The target is the sulfur carrier subunit of molybdopterin synthase from Bacillales, a small protein that delivers sulfur during molybdenum cofactor synthesis. Its site is a largely hydrophobic patch of beta strands, bordered by loops and the C-terminal tail.

Here is the target's sequence: MIRVLYFAGLRDLTGKPEEIIDRREWTVQGFMDWAKATYPEFGDKTVFVAINEEYARPDDVIQAGDTVAMIPPVSGG

The binder is a nanobody of 115 residues, which starts as: QLQLVESGGGLVQAGGSMRLSCAASRNLGPFSVGWHRQAPGKQRELVAKIEGDSTDYADSVKGRFTISRDNTKNTVYLQMNSLKVEDTAVYYCAADDYFYKRSYWGQGTQVTVSS

The predicted pose of the binder on its target:
């Protein structure tokens, strides 16, 4: 189980502050691809991913029990 | 944890140039990254900041200093030209995480400008 948290405008975009996904393992890139397919309004927006409050790279691997945050960029204040 | 290491400081004559580097242990993309300096007897002040593609400078260094970033090397640079004795300070690299409200600081590198 992977817990996903959505912050700021991403909460409005997804319609929820969080969700649980039934996966054991996932690359950050695979997760990002899933999110864009699931919520088309992400489009090509820049979004940062953090695993357990540490910013991650696309080839990092999300494990079962991890908390994954989707964080919009700071621009716009 | 994000670690920052400054390098490139030293002694330089007034009018000279110097380039500081701030090497990060992780991707700096999510951070607002800045150079600060602290001269003897003064408070630490922001000198230059880069956030995304946006840069900002203290009035005292505009036109002389340039901040830049190489995300492939996780490094932020400060190019300092037309140096003045007043630029003498310890220069610190700082990365601010607006979202998690955390700041990370390097240990500083000394820049000494002799007349």
């Amino acid at each position: 189980m992977i817990r996903v948290l959505y912050f700021a405008g991403l909460r409005d975009l997804t319609g929820k502050p969080e969700e649980i996904i039934d996966r054991r393992e996932w690359t950050v890139q695979g997760f990002m691809d899933w999110a864009k397919a699931t919520y088309p309004e992400f489009g090509d927006k820049t979004v940062f991913v953090a695993i357990n409050e540490e910013y991650a790279r696309p080839d990092d691997v999300i494990q079962a029990g991890d908390t994954v945050a989707m964080i919009p960029p700071v621009s716009g204040g | 944890q994000l670690q920052l290491v400054e390098s490139g400081g030293g002694l330089v004559q007034a009018g000279g140039s110097m380039r500081l580097s701030c090497a990060a242990s992780r991707n700096l993309g999510p951070f607002s990254v800045g150079w600060h300096r602290q001269a003897p007897g003064k408070q630490r002040e922001l000198v230059a900041k880069i956030e995304g593609d946006s840069t900002d400078y203290a009035d005292s260094v505009k036109g002389r200093f340039t901040i830049s970033r190489d995300n492939t090397k996780n490094t932020v640079y400060l190019q300092m030209n037309s140096l003045k004795v007043e630029d003498t300070a310890v220069y610190y690299c700082a990365a601010d995480d607006y979202f998690y409200k955390r700041s990370y600081w390097g240990q500083g590198t000394q820049v000494t400008v002799s007349s």

Numbering runs sequentially along each chain and follows no antibody scheme. Every structure and outcome we discuss is computed, and none comes from a measurement.

In the starting model, the binder's CDR3 lays Phe99 against target Phe7 and Ile71, and Tyr100 against target Ala50, Glu53, Tyr55 and Ile71. Target Tyr55 also meets Pro30 and Phe31 of CDR1 and hydrogen-bonds to Asp97 of CDR3. Around this, binder Arg26 pairs with target Glu54, binder Arg102 reaches the backbone of target Glu53, and binder Glu51 rests on target Val74. Each step makes substitutions in the best design so far, which we call the template, and is compared with it.

We begin in the binder's CDR2 with Glu51 to Asp, and predicted affinity is essentially unchanged. Glutamate rests against target Val74, while the shorter aspartate only grazes Val74, Gly76 and Gly77. That suggests the glutamate's contact contributes little. The starting design remains the template.

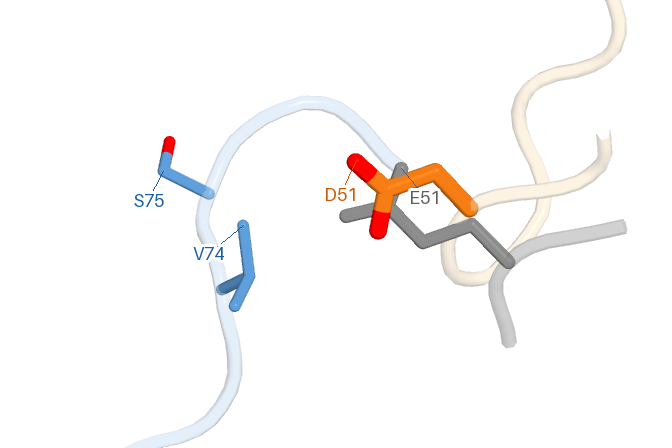
Binder Glu51 to Asp near target Val74 and Ser75, with the old side chain in gray, the new one in orange and target residues in blue. Here and below, any dashes link polar atoms that lie close in one sampled model; the text follows the consensus of the predictions, so the two can differ.

Next come two CDR3 substitutions, Asp97 to His and Phe99 to Leu. The pair scores below the template. Aspartate hydrogen-bonds to target Tyr55, and phenylalanine covers target Phe7 and Ile71. Histidine may fit that bond poorly and leucine offers less surface, but the variant cannot be placed reliably on the target, so both ideas are conjecture.

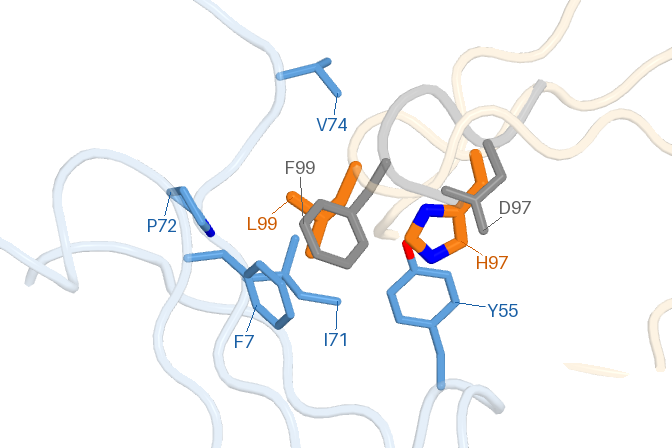
Asp97 to His and Phe99 to Leu, laid onto the template's pose, with target Phe7, Tyr55 and Ile71.

With Pro30 to Leu in CDR1 and Tyr100 to Phe in CDR3, predicted affinity is lower. Both original residues touch target Tyr55, and the proline also meets target Phe48. The variant gives up a rigid backbone ring and a hydroxyl together, and with its position uncertain we cannot tell which matters.

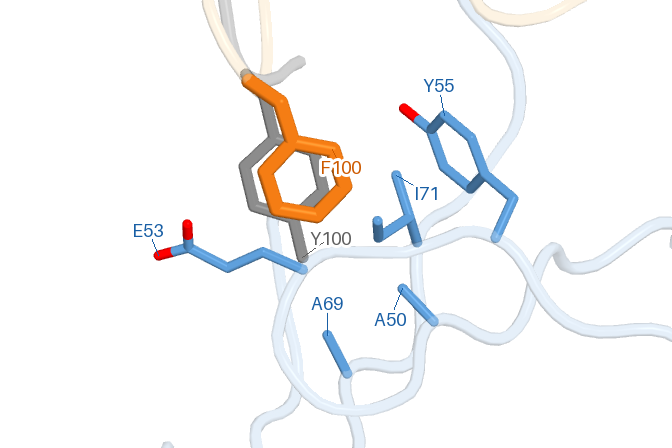
Tyr100 to Phe beside target Ala50, Glu53, Tyr55 and Ile71.

Asp97 to Tyr, made alone, scores below the template. A small carboxylate that hydrogen-bonds to target Tyr55 becomes a bulky ring whose contacts are unresolved. This CDR3 position probably suits a compact hydrogen-bond acceptor.

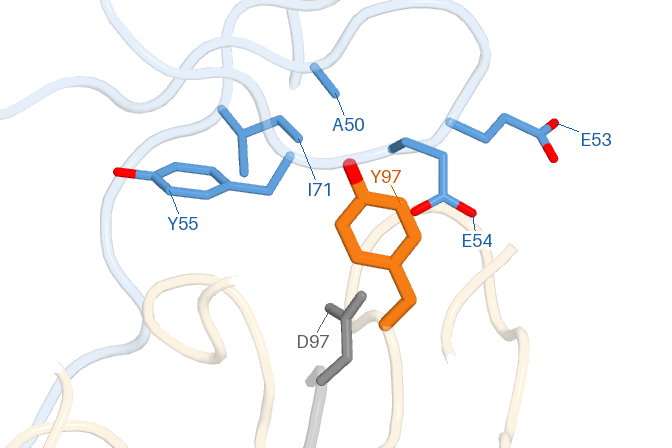
Asp97 to Tyr near target Glu53, Glu54 and Tyr55.

Now we take Glu51 to Tyr with Tyr100 to Lys, and predicted affinity is lower. In the template, these residues lie on target Val74 and the patch around target Ala50 and Ile71, respectively. No dependable arrangement emerges for the variant. Burying lysine's charge on that patch could be costly, though the CDR2 substitution may also contribute.

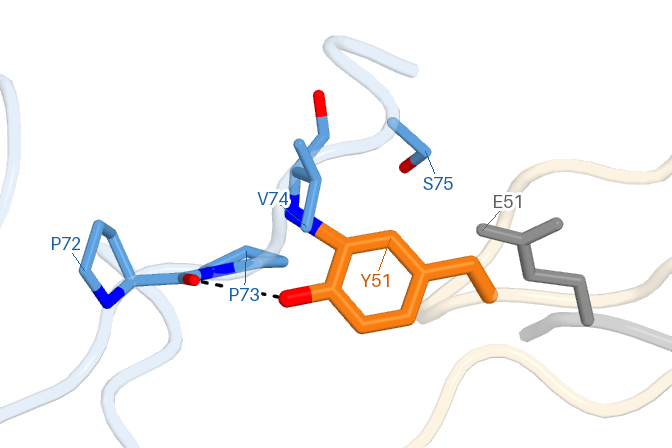
Glu51 to Tyr alongside target Pro72, Pro73, Val74 and Ser75.

Pro30 to Glu together with Arg102 to Lys scores below the template. Proline sits against target Phe48 and Tyr55, unpromising neighbours for a carboxylate. Arginine hydrogen-bonds to the backbone of target Glu53, which the shorter lysine might reach less well. The model leaves the new contacts unsettled.

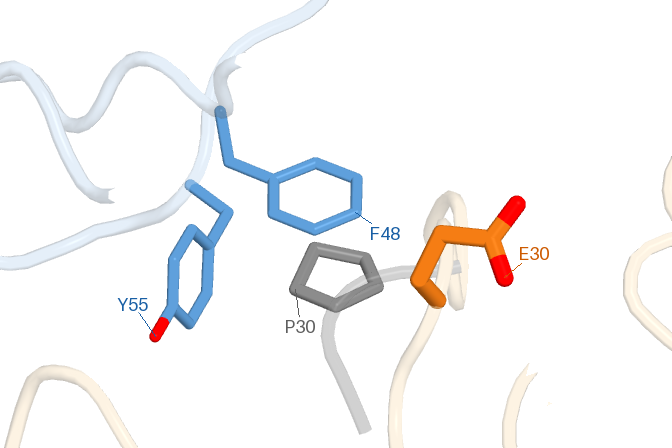
Pro30 to Glu, overlaid on the template's pose, with target Phe48 and Tyr55.

For the CDR1 neighbours Gly29 to Val and Pro30 to Leu, predicted affinity comes out lower. The glycine only brushes target Phe48, while the proline leans on it. Both have unusual backbone preferences, so replacing them may reshape the loop, although there is no trustworthy complex in which to check.

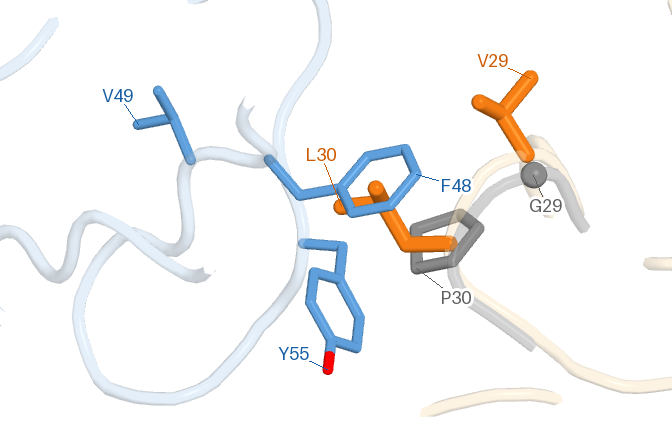
Gly29 to Val and Pro30 to Leu, set onto the template's pose, near target Phe48, Val49 and Tyr55.

Also in CDR1, we have Arg26 to Lys and Asn27 to Val. This variant scores far above the template. Lysine keeps the salt bridge to target Glu54. Asparagine has no lasting contact, whereas valine lies against target Tyr55, Ala56 and Arg57. Over in CDR3, binder Tyr98 gains hydrogen bonds to the backbone of target Pro72 and Val74. The added nonpolar contact at position 27 is a plausible explanation, but neither substitution is tested alone. Both go forward in the new template.

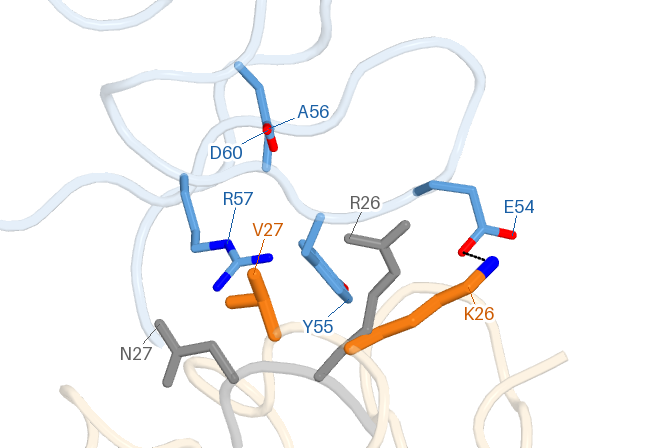
Arg26 to Lys and Asn27 to Val with target Glu54, Tyr55, Ala56 and Arg57.

On that template, Asp97 to Ile and Phe99 to Val give a far lower predicted affinity. Isoleucine's side chain cannot make the aspartate's hydrogen bond to target Tyr55, and valine has much less reach than the ring spanning target Phe7 and Ile71. We are reasoning from chemistry here, since the variant's placement is uncertain.

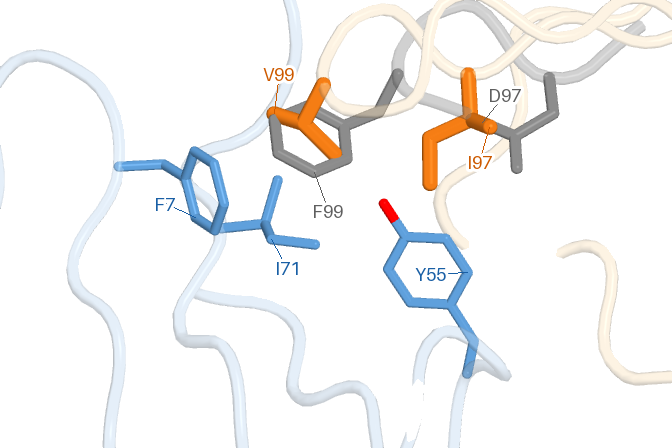
Asp97 to Ile and Phe99 to Val beside target Phe7, Tyr55 and Ile71.

The next step combines Glu51 to Arg with Tyr100 to Leu and scores far below the template. By now the glutamate only skims target Val74, while the tyrosine still lies across target Ala50, Glu53, Tyr55 and Ile71. Losing the ring seems the likelier cause, but the substitutions come together and neither new side chain can be located with confidence.

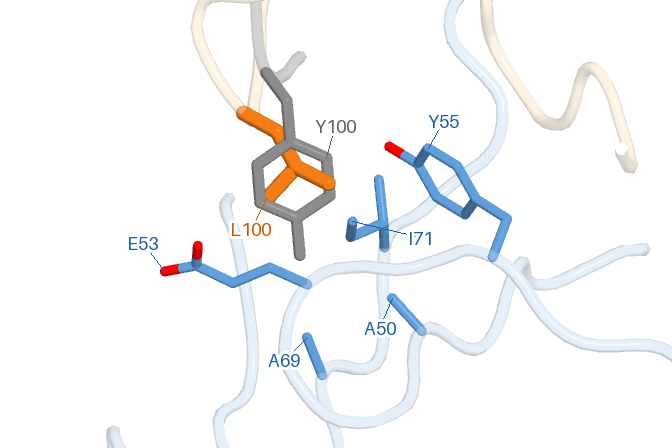
Tyr100 to Leu among target Ala50, Glu53, Tyr55 and Ile71.

Predicted affinity is lower for Arg102 to Ser. In this template, the CDR3 arginine both hydrogen-bonds to the backbone of target Glu53 and forms a salt bridge with target Glu54. Serine makes no persistent contact, and binder Tyr98 also loses its bond to the backbone of target Val74. This acidic edge appears to favor a long, positive side chain.

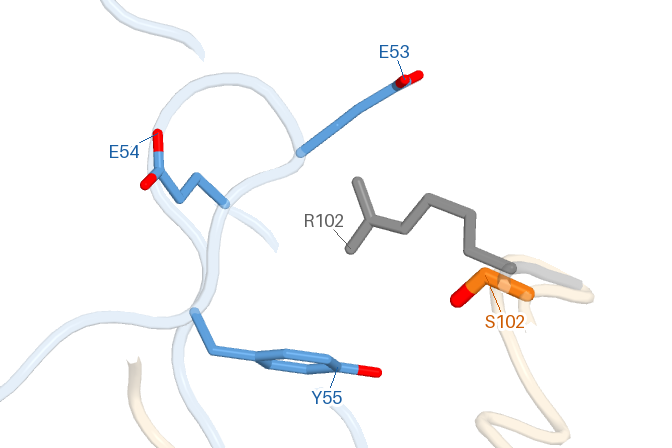
Arg102 to Ser facing target Glu53, Glu54 and Tyr55.

Pro30 to Met, on its own, scores far below the template. Methionine is hydrophobic, yet once it replaces the proline against target Phe48 and Tyr55, the model finds no convincing fit. Proline's compact shape or its restraint on CDR1 probably matters, which also agrees with the variants carrying leucine or glutamate here.

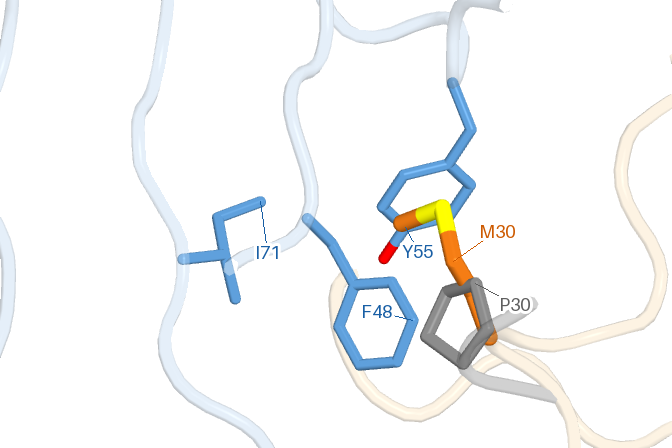
Pro30 to Met, laid onto the template's pose, with target Phe48, Tyr55 and Ile71.

In CDR2 we take Glu51 to Val and Ser54 to Tyr, and predicted affinity is higher. Valine settles against target Val74, giving it a nonpolar partner in place of a glancing carboxylate. Serine has no stable contact, but tyrosine reaches target Gly76 and Gly77, whose lack of side chains leaves backbone open to a flat ring.

The CDR3 contacts shift too. Binder Phe99 adds target Pro72 and Val74, and binder Tyr100 adds target Phe7, while binder Tyr98 loses its backbone hydrogen bonds and its contact with target Val74. The gain belongs to the pair of substitutions, and both enter the template.

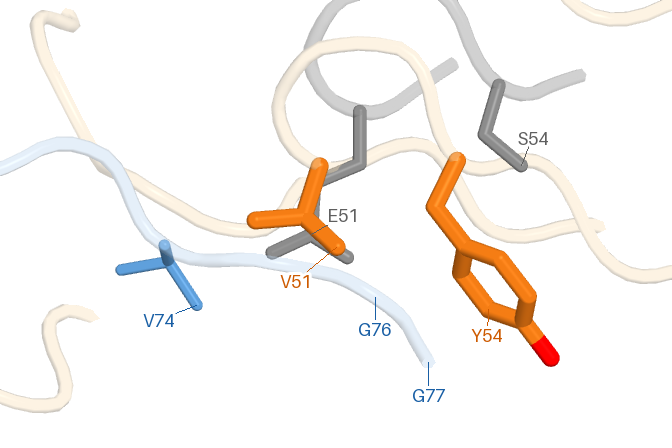
Glu51 to Val and Ser54 to Tyr with target Val74, Gly76 and Gly77.

Val27 to Trp with Val51 to Met scores far below this template. Tryptophan keeps the valine's contacts with target Tyr55 and Arg57 and adds Phe48 and Ala56. Methionine, however, loses hold of target Val74, and binder Phe99 and Tyr100 shed the contacts they have just gained. The larger side chains may disturb how the binder sits, so touching more at one position need not help the whole.

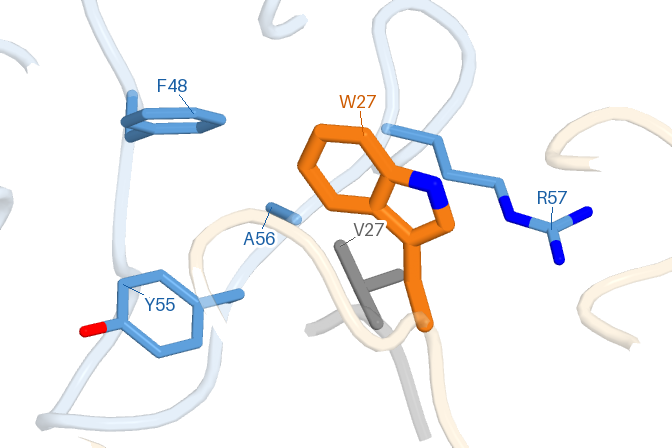
Val27 to Trp beside target Phe48, Tyr55, Ala56 and Arg57.

Back in CDR3, Phe99 to Tyr scores above the template. The ring stays against target Phe7, Ile71, Pro72 and Val74, and the residue now hydrogen-bonds to the backbone of Pro72. Binder Tyr98 also regains contact with target Val74. The hydroxyl seems to add a polar anchor without sacrificing hydrophobic contact, and Tyr99 is carried forward.

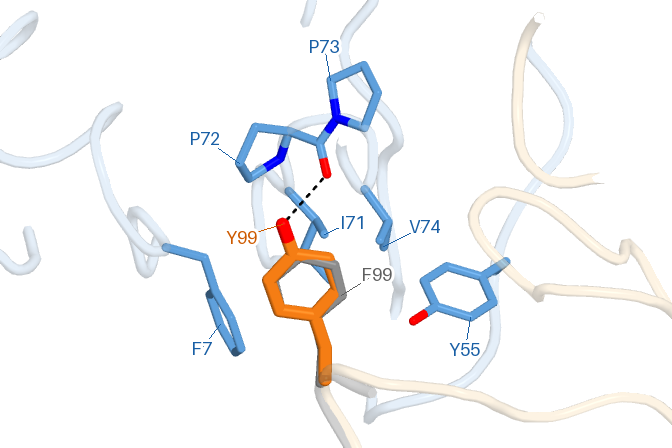
Phe99 to Tyr with target Phe7, Ile71, Pro72 and Val74.

With Tyr99 to Ile and Tyr100 to Lys, predicted affinity is far lower. Between them, the two tyrosines cover the target's strands at Phe7, Ala50 and Ile71. A smaller branched chain and a charged one are probably poor replacements on this nonpolar surface, though the model cannot say where they end up.

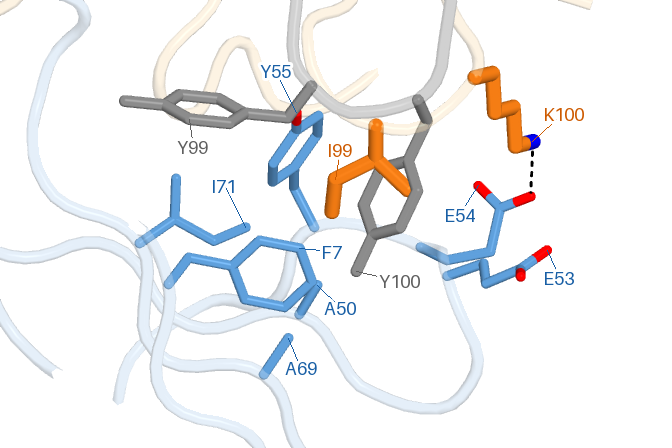
Tyr99 to Ile and Tyr100 to Lys near target Phe7, Ala50, Tyr55 and Ile71.

Val27 to Asn, paired with Tyr100 to Phe, scores far below the template. Asparagine still touches target Tyr55 and hydrogen-bonds to the backbone of target Ala56, but lacks the valine's contact with target Arg57. Phenylalanine keeps all the tyrosine's neighbours, and binder Tyr98 comes away from target Val74. These modest differences do not readily explain so large a drop, and either substitution could be responsible.

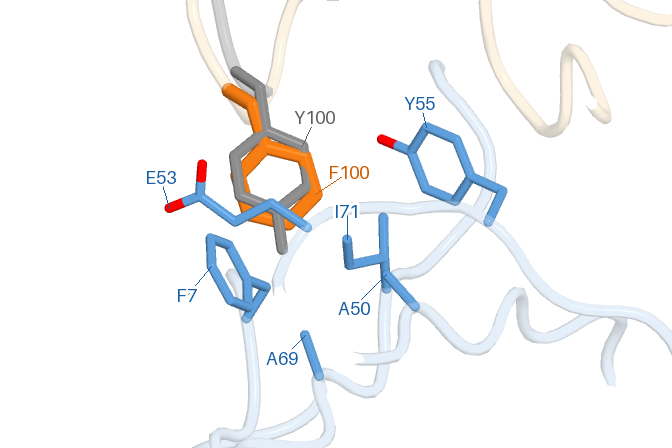
Tyr100 to Phe among target Phe7, Ala50, Glu53, Tyr55 and Ile71.

For Pro30 to Leu and Tyr99 to Met, we see a much lower predicted affinity. The step removes the proline from target Phe48 and Tyr55, along with the tyrosine that covers target Phe7 and bonds to the backbone of target Pro72. Both losses could matter, and the variant's own contacts remain unknown.

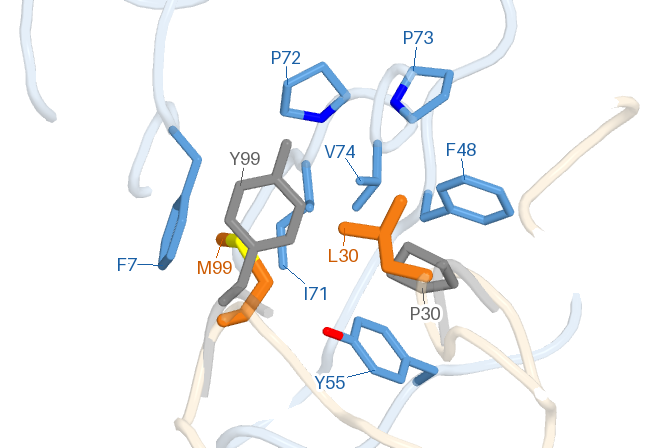
Pro30 to Leu and Tyr99 to Met, overlaid on the template's pose, with target Phe7, Phe48, Tyr55 and Pro72.

Tyr100 to Asn, a single substitution, scores far below the template. Tyrosine spans target Phe7, Ala50, Glu53, Tyr55 and Ile71, whereas the asparagine variant has no well-defined position on the target. A short polar amide presumably cannot cover that surface as the ring does.

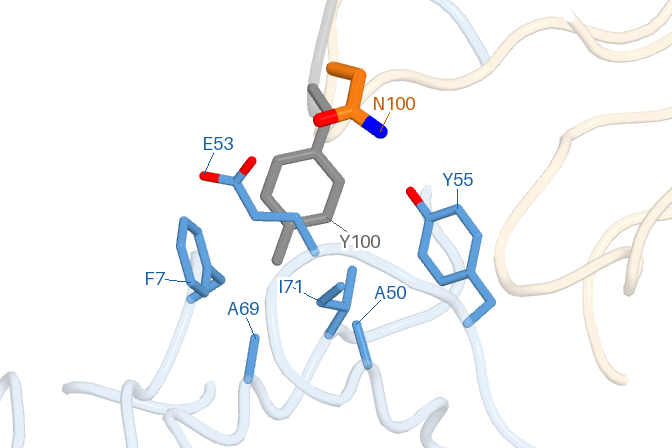
Tyr100 to Asn with target Phe7, Ala50, Glu53, Tyr55 and Ile71.

The best design overall carries Arg26 to Lys, Asn27 to Val, Glu51 to Val, Ser54 to Tyr and Phe99 to Tyr. Its predicted affinity is far higher than that of the start, and its interface is modelled with confidence.

Its sequence is: QLQLVESGGGLVQAGGSMRLSCAASKVLGPFSVGWHRQAPGKQRELVAKIVGDYTDYADSVKGRFTISRDNTKNTVYLQMNSLKVEDTAVYYCAADDYYYKRSYWGQGTQVTVSS

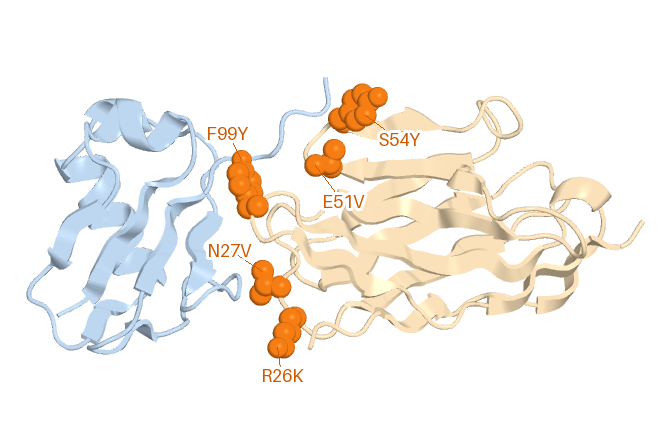
The whole final complex, with the target in pale blue, the binder in pale orange and side chains that differ from the start as orange spheres.

So what does this target want from a binder? At the centre, the predictions favor tyrosines at binder positions 99 and 100, covering the patch around target Phe7, Ala50 and Ile71, with Tyr99 also bonding to the backbone of target Pro72. They favor surrounding target Tyr55 with a proline at binder position 30 and a small hydrogen-bonding aspartate at 97, alongside Phe31, which is never varied.

At the edges, the predictions favor long positive side chains at binder positions 26 and 102, facing the target's acidic Glu53 and Glu54. The preferred design also has compact valines at 27 and 51, against target Tyr55 and Val74 respectively, and a tyrosine at 54 on the target's terminal glycines, although the support for these three comes from paired substitutions.

The predictions argue against replacing binder Pro30, putting bulk at 97, trading the rings at 99 and 100 for aliphatic, charged or small polar side chains, shortening Arg102 to serine, or enlarging 27 and 51 together. Even phenylalanine at 100 deserves caution, since both paired variants that contain it score below their templates.